The target, thymidine kinase from Acetobacteraceae: MTGKERRGELVLITGPMFAGKSAALIAQAAAHGPDALVLKPAFDTRDGAAVIASRDRTRVEALAVADWPDAAAGRTVLVIDEVQFMVPPHYAGDIVADIGRAVAAGARVTVGGLDTDYLRRPFDTITRLSACADRHLVLRARCHICEQLAMWTAKKTETGKRLELGDDDLYEARCEEHWTEPAR

The starting nanobody: EVQLVESGGGLVQAGGSLRLFCAASGFDFSDRTMAWLRQAPGKRREWVADIADDGTTNYADSVKDRFTISRDNAKNTVSLQMNSLKPEDTAIYFCARAFPVEVVKGGRSDAGFDYWGQGTQVTVSS

Backbone model:
């Protein structure tokens, strides 16, 4: 009567850019095989429309979404990357509520995203997920300047956009000592 | 390329002991946290124990005081000594390499590891 069909589990994985979040999510999806449904925001086109890729070029298929997809109904394993992008206008509805309903329906949901933006301001979506996550893992990168552990994303050039697609052409990982505001 | 190769599994009577070994190659072993996870039939893979680069160890409650994780950085090996084995310890045991994570809530998850080996079977008969 009890148990397995009631509540699943929410695992949250955060950290700055270049910390290995996508590699962790790919490993999670691979461990569950075809039972896992992998989602990414449609806004994120950096690796192609239907893929999550790691820096070592490991890849998995992903469904690019701008709302909670019908394909997620009844799934027992979900993996979601770049959740900080899943906000209006790039995502219809409330991704945190959507995840909560999936977990309440018994799914194990592993979610990755940036905890702070390039000015070290928290993303509200991550704060909300952290409050309800069963497990929260924080990854670190290596500081571009000194190779110590880095907790911050730094933007090389100020463009005025909080949510801006880019890679090592626009961003670096920095430790507390070497983090700086973007150049103008 | 990263490789993790487990050995030492087998069949053992309840109350007995086994020692598992994991040989690691293809990365700077001494800088990484290493772990043992296990997967029993019909269950999800669960974390058992880990050992940090500085030797600090952590254990799941179900194995605390019975299992001991250790590492040898000169040989790039991690070991799991399993004593007082119970039938519920029956599982495939995997060696895994952890991301350098700071666990904030709920302990480690199987999602906190970027590589694991093929596993070694441990069967504990009653």
């Amino acid at each position: 009567m009890t148990g397995k069909e009631r509540r699943g589990e929410l695992v949250l994985i955060t950290g700055p850019m270049f910390a290995g979040k996508s590699a962790a999510l790919i490993a999670q999806a691979a461990a569950h095989g075809p039972d896992a449904l992998v989602l990414k925001p449609a806004f994120d086109t950096r690796d192609g429309a239907a893929v999550i890729a790691s820096r070592d070029r490991t890849r998995v298929e992903a469904l690019a979404v701008a709302d909670w997809p019908d394909a997620a109904a009844g799934r027992t394993v979900l993996v979601i990357d770049e959740v900080q992008f899943m906000v209006p206008p790039h995502y219809a509805g409330d991704i945190v509520a959507d995840i909560g309903r999936a977990v309440a329906a018994g799914a194990r949901v592993t979610v990755g995203g940036l905890d702070t933006d390039y000015l070290r301001r928290p993303f509200d979506t991550i704060t909300r997920l952290s409050a309800c996550a069963d497990r929260h893992l924080v990854l670190r990168a290596r500081c571009h300047i000194c190779e110590q552990l880095a907790m911050w994303t730094a933007k090389k050039t100020e463009t005025g956009k909080r949510l801006e697609l880019g890679d090592d052409d626009l961003y670096e990982a920095r430790c507390e000592e070497h983090w700086t505001e973007p150049a103008r | 390329e990263v490789q993790l190769v487990e050995s030492g599994g087998g069949l053992v009577q309840a109350g007995g002991s086994l020692r598992l070994f994991c040989a690691a190659s293809g990365f700077d072993f001494s800088d990484r946290t290493m772990a043992w996870l296990r997967q029993a039939p019909g269950k999800r893979r669960e974390w058992v124990a880990d050992i940090a680069d500085d030797g600090t160890t952590n254990y799941a409650d179900s194995v605390k005081d019975r299992f001991t994780i250790s590492r040898d950085n000169a040989k790039n090996t991690v070991s799991l000594q399993m004593n007082s084995l119970k039938p519920e310890d029956t599982a495939i045991y995997f060696c895994a390499r952890a991301f350098p994570v700071e666990v904030v809530k709920g302990g480690r998850s199987d999602a906190g590891f970027d590589y694991w080996g093929q596993g070694t079977q441990v069967t504990v008969s009653s």

The site centred on target residues His136 to Arg140, which the binder's CDR3 loop followed through backbone hydrogen bonds. Nearby target helices offered packing surfaces, while the target's Asp56, Arg108 and Arg140 supplied charges. Numbering is sequential along each chain, rather than by antibody convention.

All structures and outcomes here are computed predictions, so experiments might show something different.

## Round 1: Positions 104, 110 and 115

With valine 104 changed to glycine, aspartate 110 to glutamate and tyrosine 115 to valine, the binder's predicted hold loosened sharply. In the starting design, which remained the reference, Val104 lay against target His136 and Val138, Asp110 paired with target Arg108, and Tyr115 hydrogen-bonded to target Asp56. The variant could not be placed reliably, but glycine and valine removed groups that had made those contacts.

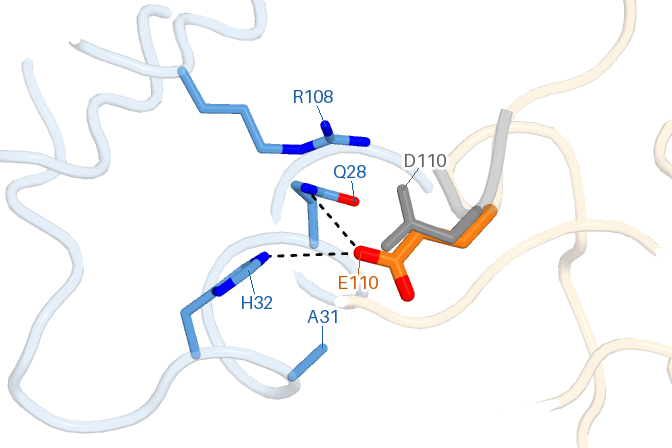
Aspartate 110 to glutamate near target Gln28 and Arg108, with the old side chain gray, the new one orange and target residues blue. Here and below, any dashes link polar atoms that lie close in one sampled model; the text follows the consensus of the predictions, so the two can differ.

## Round 2: Positions 108 and 112

Mutating arginine 108 to tryptophan and glycine 112 to tyrosine was expected to weaken the complex. The binder's Arg108 had bonded through its backbone to target Arg135, and Gly112 had grazed target Leu137. Large rings may have crowded the loop, though no dependable structure emerged.

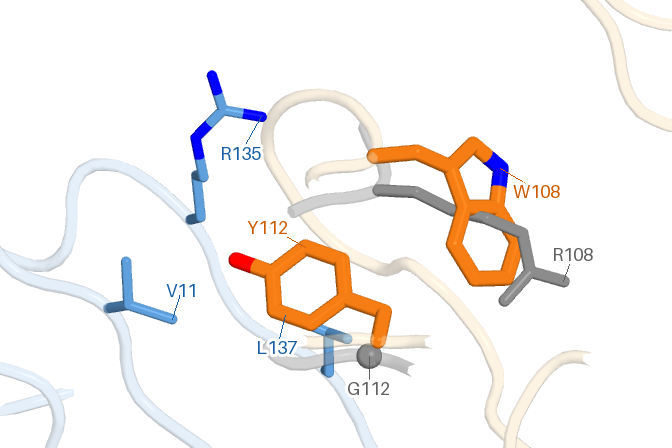
Glycine 112 to tyrosine and arginine 108 to tryptophan, near target Arg135 and Leu137.

## Round 3: Positions 107, 108 and 111

The variant combining glycine 107 to serine, arginine 108 to tyrosine and alanine 111 to proline had far lower predicted affinity than the reference. This stretch had met target Arg135, with Ala111 resting on target Gln28. The new arrangement was uncertain; losing glycine and adding proline may have restricted the backbone.

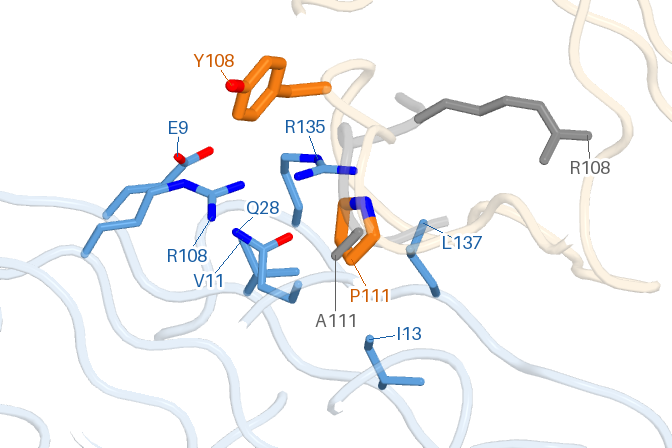
Alanine 111 to proline and arginine 108 to tyrosine, near target Gln28 and Arg135.

## Round 4: Positions 100, 103 and 106

When it came to proline 100 to glutamine, valine 103 to isoleucine and glycine 106 to glutamate, modelled binding got much worse. The backbones of Pro100 and Gly106 had bonded to target Arg140 and Arg135 respectively, while Val103 touched target Leu137. Proline and glycine may have shaped that run, but the variant gave no trustworthy geometry to check.

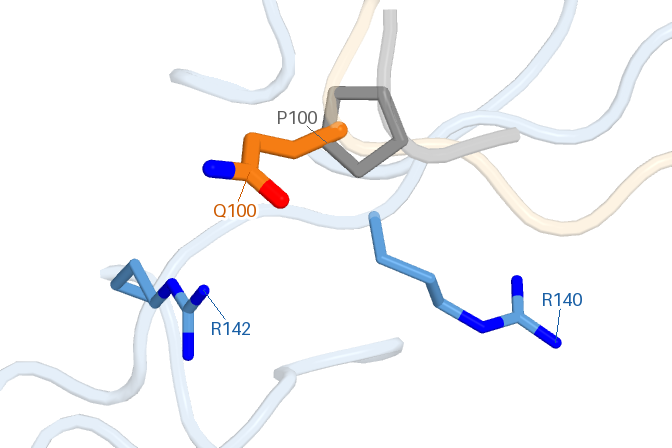
Proline 100 to glutamine, beside target Arg140 and Arg142.

## Round 5: Positions 99 and 113

For phenylalanine 99 to leucine with phenylalanine 113 to asparagine, predicted affinity fell steeply. Phe99 had covered target Gly20, Ala23, Ala24 and Leu139, whereas Phe113 only brushed target Ala27. That made the ring at 99 the likelier loss, although the new binding mode was unresolved.

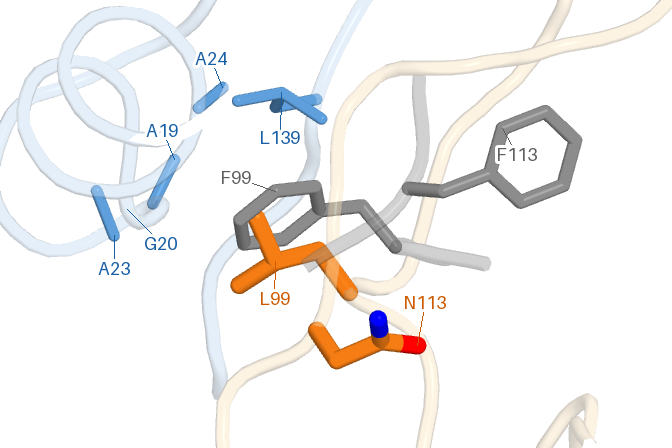
Phenylalanine 99 to leucine and phenylalanine 113 to asparagine, with target Gly20, Ala24 and Leu139.

## Round 6: Positions 108 and 111

Once arginine 108 went to aspartate and alanine 111 to asparagine, the computed grip slackened greatly. The old residues had contacted target Arg135 and Gln28, and their replacements could not be located with confidence. Asparagine may have been too large or polar for alanine's place.

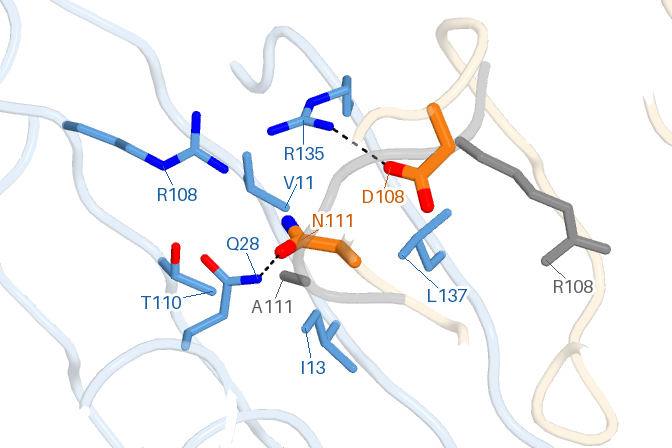
Alanine 111 to asparagine and arginine 108 to aspartate, near target Gln28 and Arg135.

## Round 7: Positions 53, 101 and 104

Changing aspartate 53 to glycine, valine 101 to tyrosine and valine 104 to arginine was expected to strengthen the complex. Val101 had touched target Leu139; the broader tyrosine also reached Leu137, which the binder's Val103 let go. Arg104 kept valine's contacts with target His136 and Val138, despite approaching the target's positive Arg140. Position 53 made no lasting contact either way.

Wider coverage of the leucines plausibly helped, and all three mutations entered the reference.

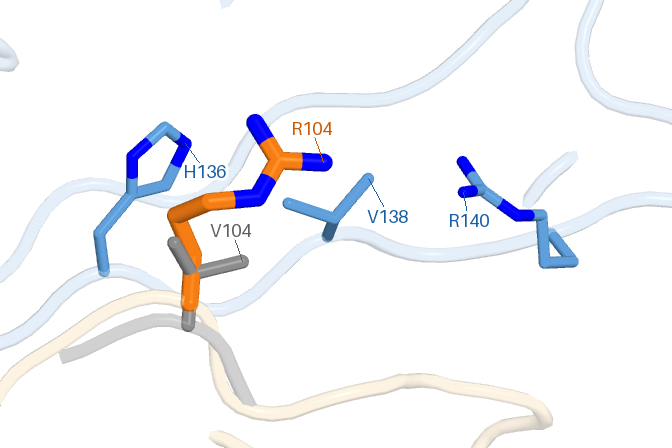
Valine 104 to arginine, against target His136, Val138 and Arg140.

## Round 8: Positions 104 and 110

The variant with arginine 104 to tyrosine and aspartate 110 to isoleucine had lower predicted affinity than the new reference. Tyrosine preserved the packing and removed the like charge near target Arg140. Isoleucine, however, gave up a salt bridge to target Arg108 and a backbone hydrogen bond to target Gln28, which probably outweighed any relief.

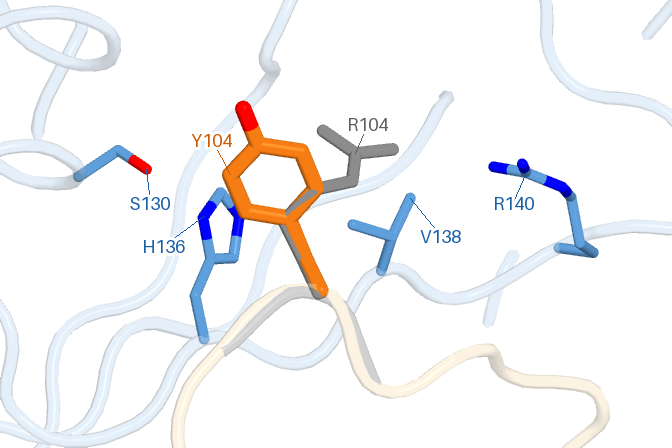
Arginine 104 to tyrosine, against target His136, Val138 and Arg140.

## Round 9: Positions 31, 99 and 107

As for aspartate 31 to leucine, phenylalanine 99 to histidine and glycine 107 to leucine, modelled binding deteriorated badly. Leu31 lost aspartate's salt bridge to target Arg142. His99 gained a hydrogen bond to the backbone of target Gly20 but left Ala23, and Leu107 merely skimmed target Arg135. The binder's Val103 regained target Leu137, while Ala111 slipped off target Gln28. Both the lost charge pair and the more polar ring could have hurt.

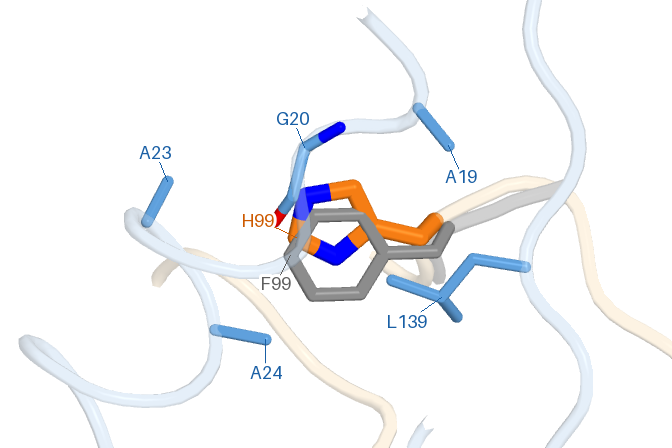
Phenylalanine 99 to histidine, among target Gly20, Ala23, Ala24 and Leu139.

## Round 10: Positions 101 and 111

For tyrosine 101 to glutamate with alanine 111 to phenylalanine, computed affinity dropped far below the reference. No reliable complex was obtained. Charged glutamate would seem a poor partner for target Leu137 and Leu139, and phenylalanine may have overfilled the space by target Gln28.

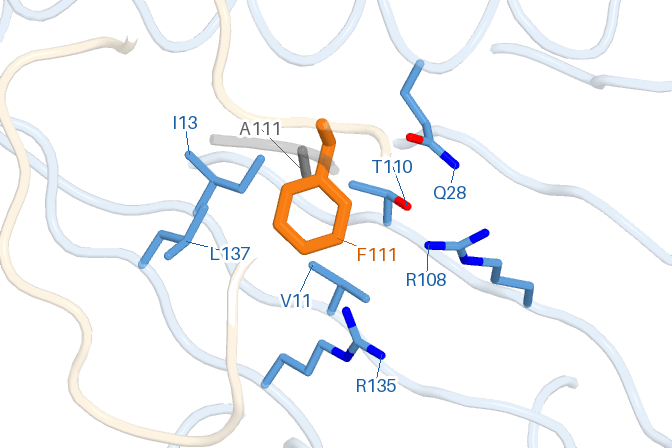
Alanine 111 to phenylalanine, near target Ile13, Gln28 and Leu137.

## Round 11: Positions 105 and 111

With lysine 105 changed to asparagine and alanine 111 to tryptophan, the predicted hold became much looser. Lys105 had hydrogen-bonded to the backbone of target Ser130, Ala131 and Ala133, at the end of a helix. Shorter, neutral asparagine probably could not do the same, and tryptophan added bulk where alanine had met target Gln28. The variant's placement stayed uncertain.

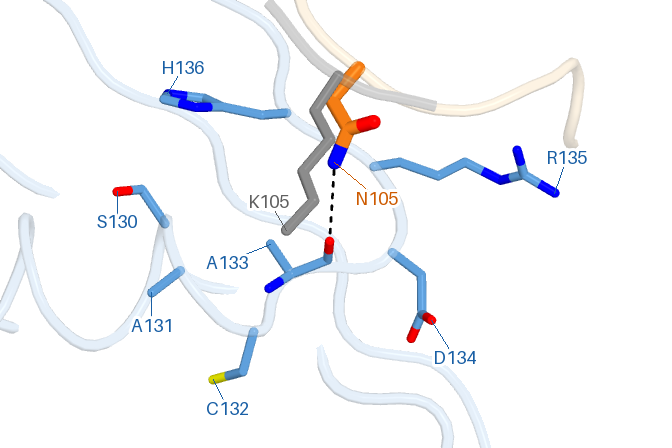
Lysine 105 to asparagine, beside target Ser130, Ala131 and Ala133.

## Round 12: Positions 31, 106 and 112

Together, aspartate 31 to leucine, glycine 106 to arginine and glycine 112 to alanine were expected to weaken the complex severely. Leucine removed the charge that had paired with target Arg142, and arginine brought a positive charge where glycine had bonded to target Arg135. Either might have mattered more than a methyl group near target Leu137, but no convincing structure settled it.

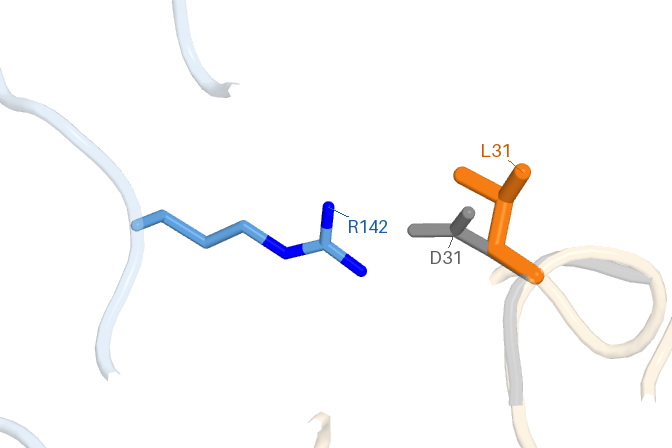
Aspartate 31 to leucine near target Arg142, with the variant laid onto the earlier design's pose.

## Round 13: Positions 113 and 115

The variant carrying phenylalanine 113 to alanine and tyrosine 115 to arginine had higher predicted affinity and became the reference. Arg115 replaced a hydrogen bond to target Asp56 with a salt bridge. Ala113 made only glancing contact, but removing its ring may have let the binder's Trp116 settle onto target Ala27 and Ala31. These gains apparently outweighed losing the bridge from Asp31 to target Arg142.

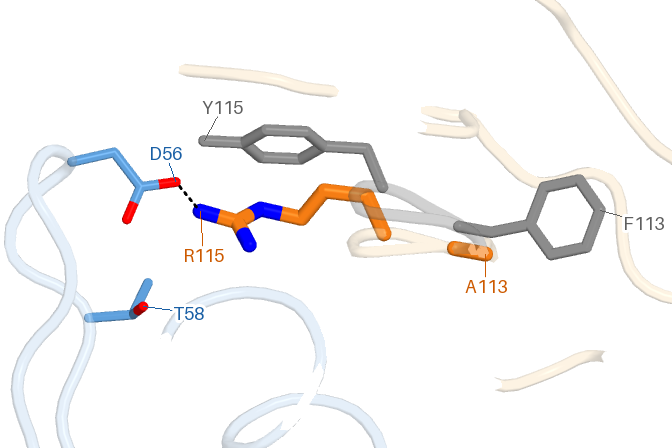
Tyrosine 115 to arginine and phenylalanine 113 to alanine, with target Asp56 and Thr58.

## Round 14: Positions 99 and 102

When it came to phenylalanine 99 to leucine and glutamate 102 to glycine, computed binding got far worse. Glu102 had combined a backbone bond to target Val138 with a salt bridge to target Arg140. The new contacts were unclear, but glycine cannot form that bridge, and losing the ring at 99 may have compounded the damage.

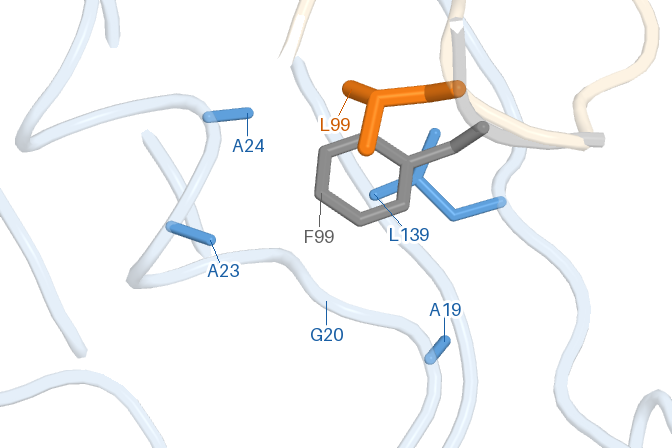
Phenylalanine 99 to leucine, among target Ala19, Gly20 and Leu139.

## Round 15: Positions 56 and 112

For threonine 56 to serine with glycine 112 to valine, predicted affinity rose, and both mutations were carried forward. Binder position 56 had no steady contact before or after. Val112 nestled against target Leu137 and Leu139, which glycine had left largely untouched, making hydrophobic packing the likely explanation.

Elsewhere, Val103 returned to target Leu137, Phe99 traded target Ala24 for Ala19, and Asp31 gained a backbone bond to target Arg142, while Gly106 lost its bond to target Arg135.

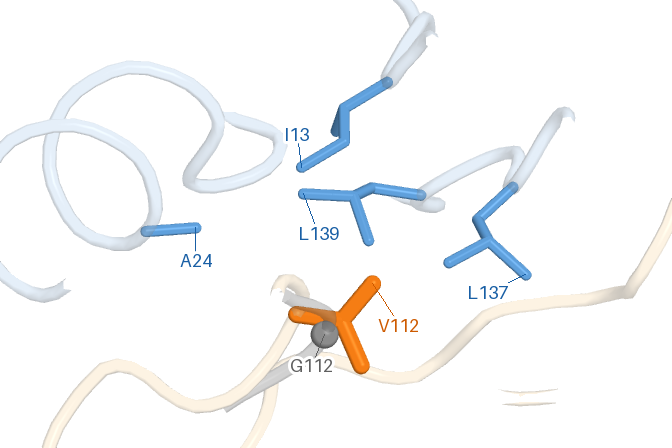
Glycine 112 to valine, among target Ile13, Ala24, Leu137 and Leu139.

## Round 16: Positions 103, 110 and 111

Once valine 103 went to isoleucine, aspartate 110 to glutamate and alanine 111 to valine, the modelled grip loosened greatly. Ile103 still touched target Leu137 and Glu110 still paired with target Arg108, but Val111 lost target Gln28 and Asp31 lost its bond to target Arg142. These modest changes did not fully explain so large a drop.

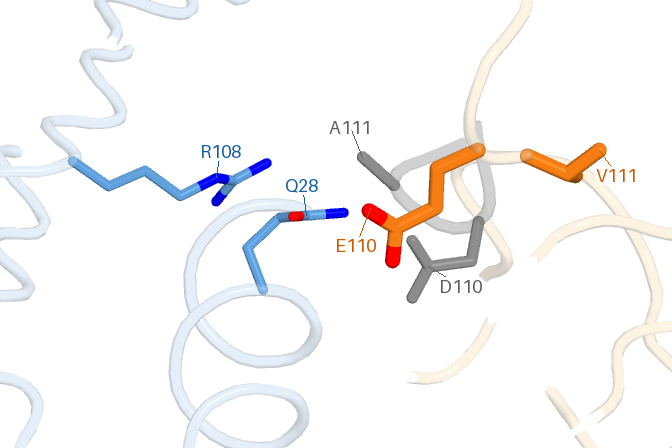
Alanine 111 to valine and aspartate 110 to glutamate near target Gln28 and Arg108, with the old binder laid onto the new pose.

## Round 17: Positions 102 and 110

Changing glutamate 102 to aspartate and aspartate 110 to glycine was expected to leave the complex much weaker. Asp102 retained the bonds to target Val138 and Arg140, but Gly110 forfeited the salt bridge to target Arg108. Among other shifts, the binder's Arg44 lost its bridge to target Glu9. The missing charge pairs were plausible causes.

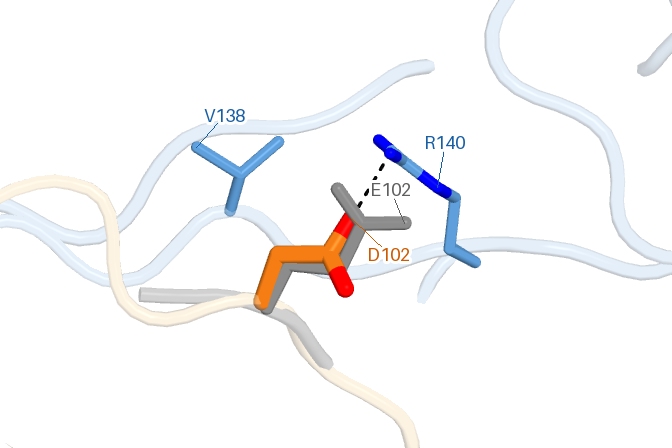
Glutamate 102 to aspartate, beside target Val138 and Arg140.

## What this target wants

The best design came from round 15 and included the mutations from rounds 7 and 13. It was predicted to bind far better than the starting nanobody.

Its sequence: EVQLVESGGGLVQAGGSLRLFCAASGFDFSDRTMAWLRQAPGKRREWVADIAGDGSTNYADSVKDRFTISRDNAKNTVSLQMNSLKPEDTAIYFCARAFPYEVRKGGRSDAVADRWGQGTQVTVSS

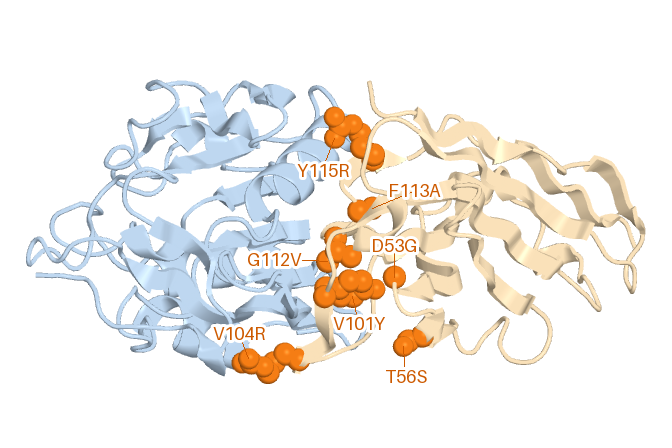
The final complex, with the target pale blue, the binder pale orange and side chains that differ from the start as orange spheres.

The predictions favored a CDR3 whose backbone paired with target His136 to Arg140 while Tyr101, Val103 and Val112 covered the patch formed by target Leu137 and Leu139. They also favored Phe99 against target Gly20, Arg104 across target His136 and Val138, and Lys105 at the helix end. Complementary charges surrounded this core: Glu102 for target Arg140, Asp110 for target Arg108 and Arg115 for target Asp56. A small residue at 113 accompanied extra packing by Trp116.

Variants fared poorly in the predictions when they replaced the binder's Phe99 or Asp110, enlarged Ala111, or altered Gly106, Gly107 or Arg108. Those are the changes to avoid, bearing in mind that every mutation came with others, so each position's role remains an inference.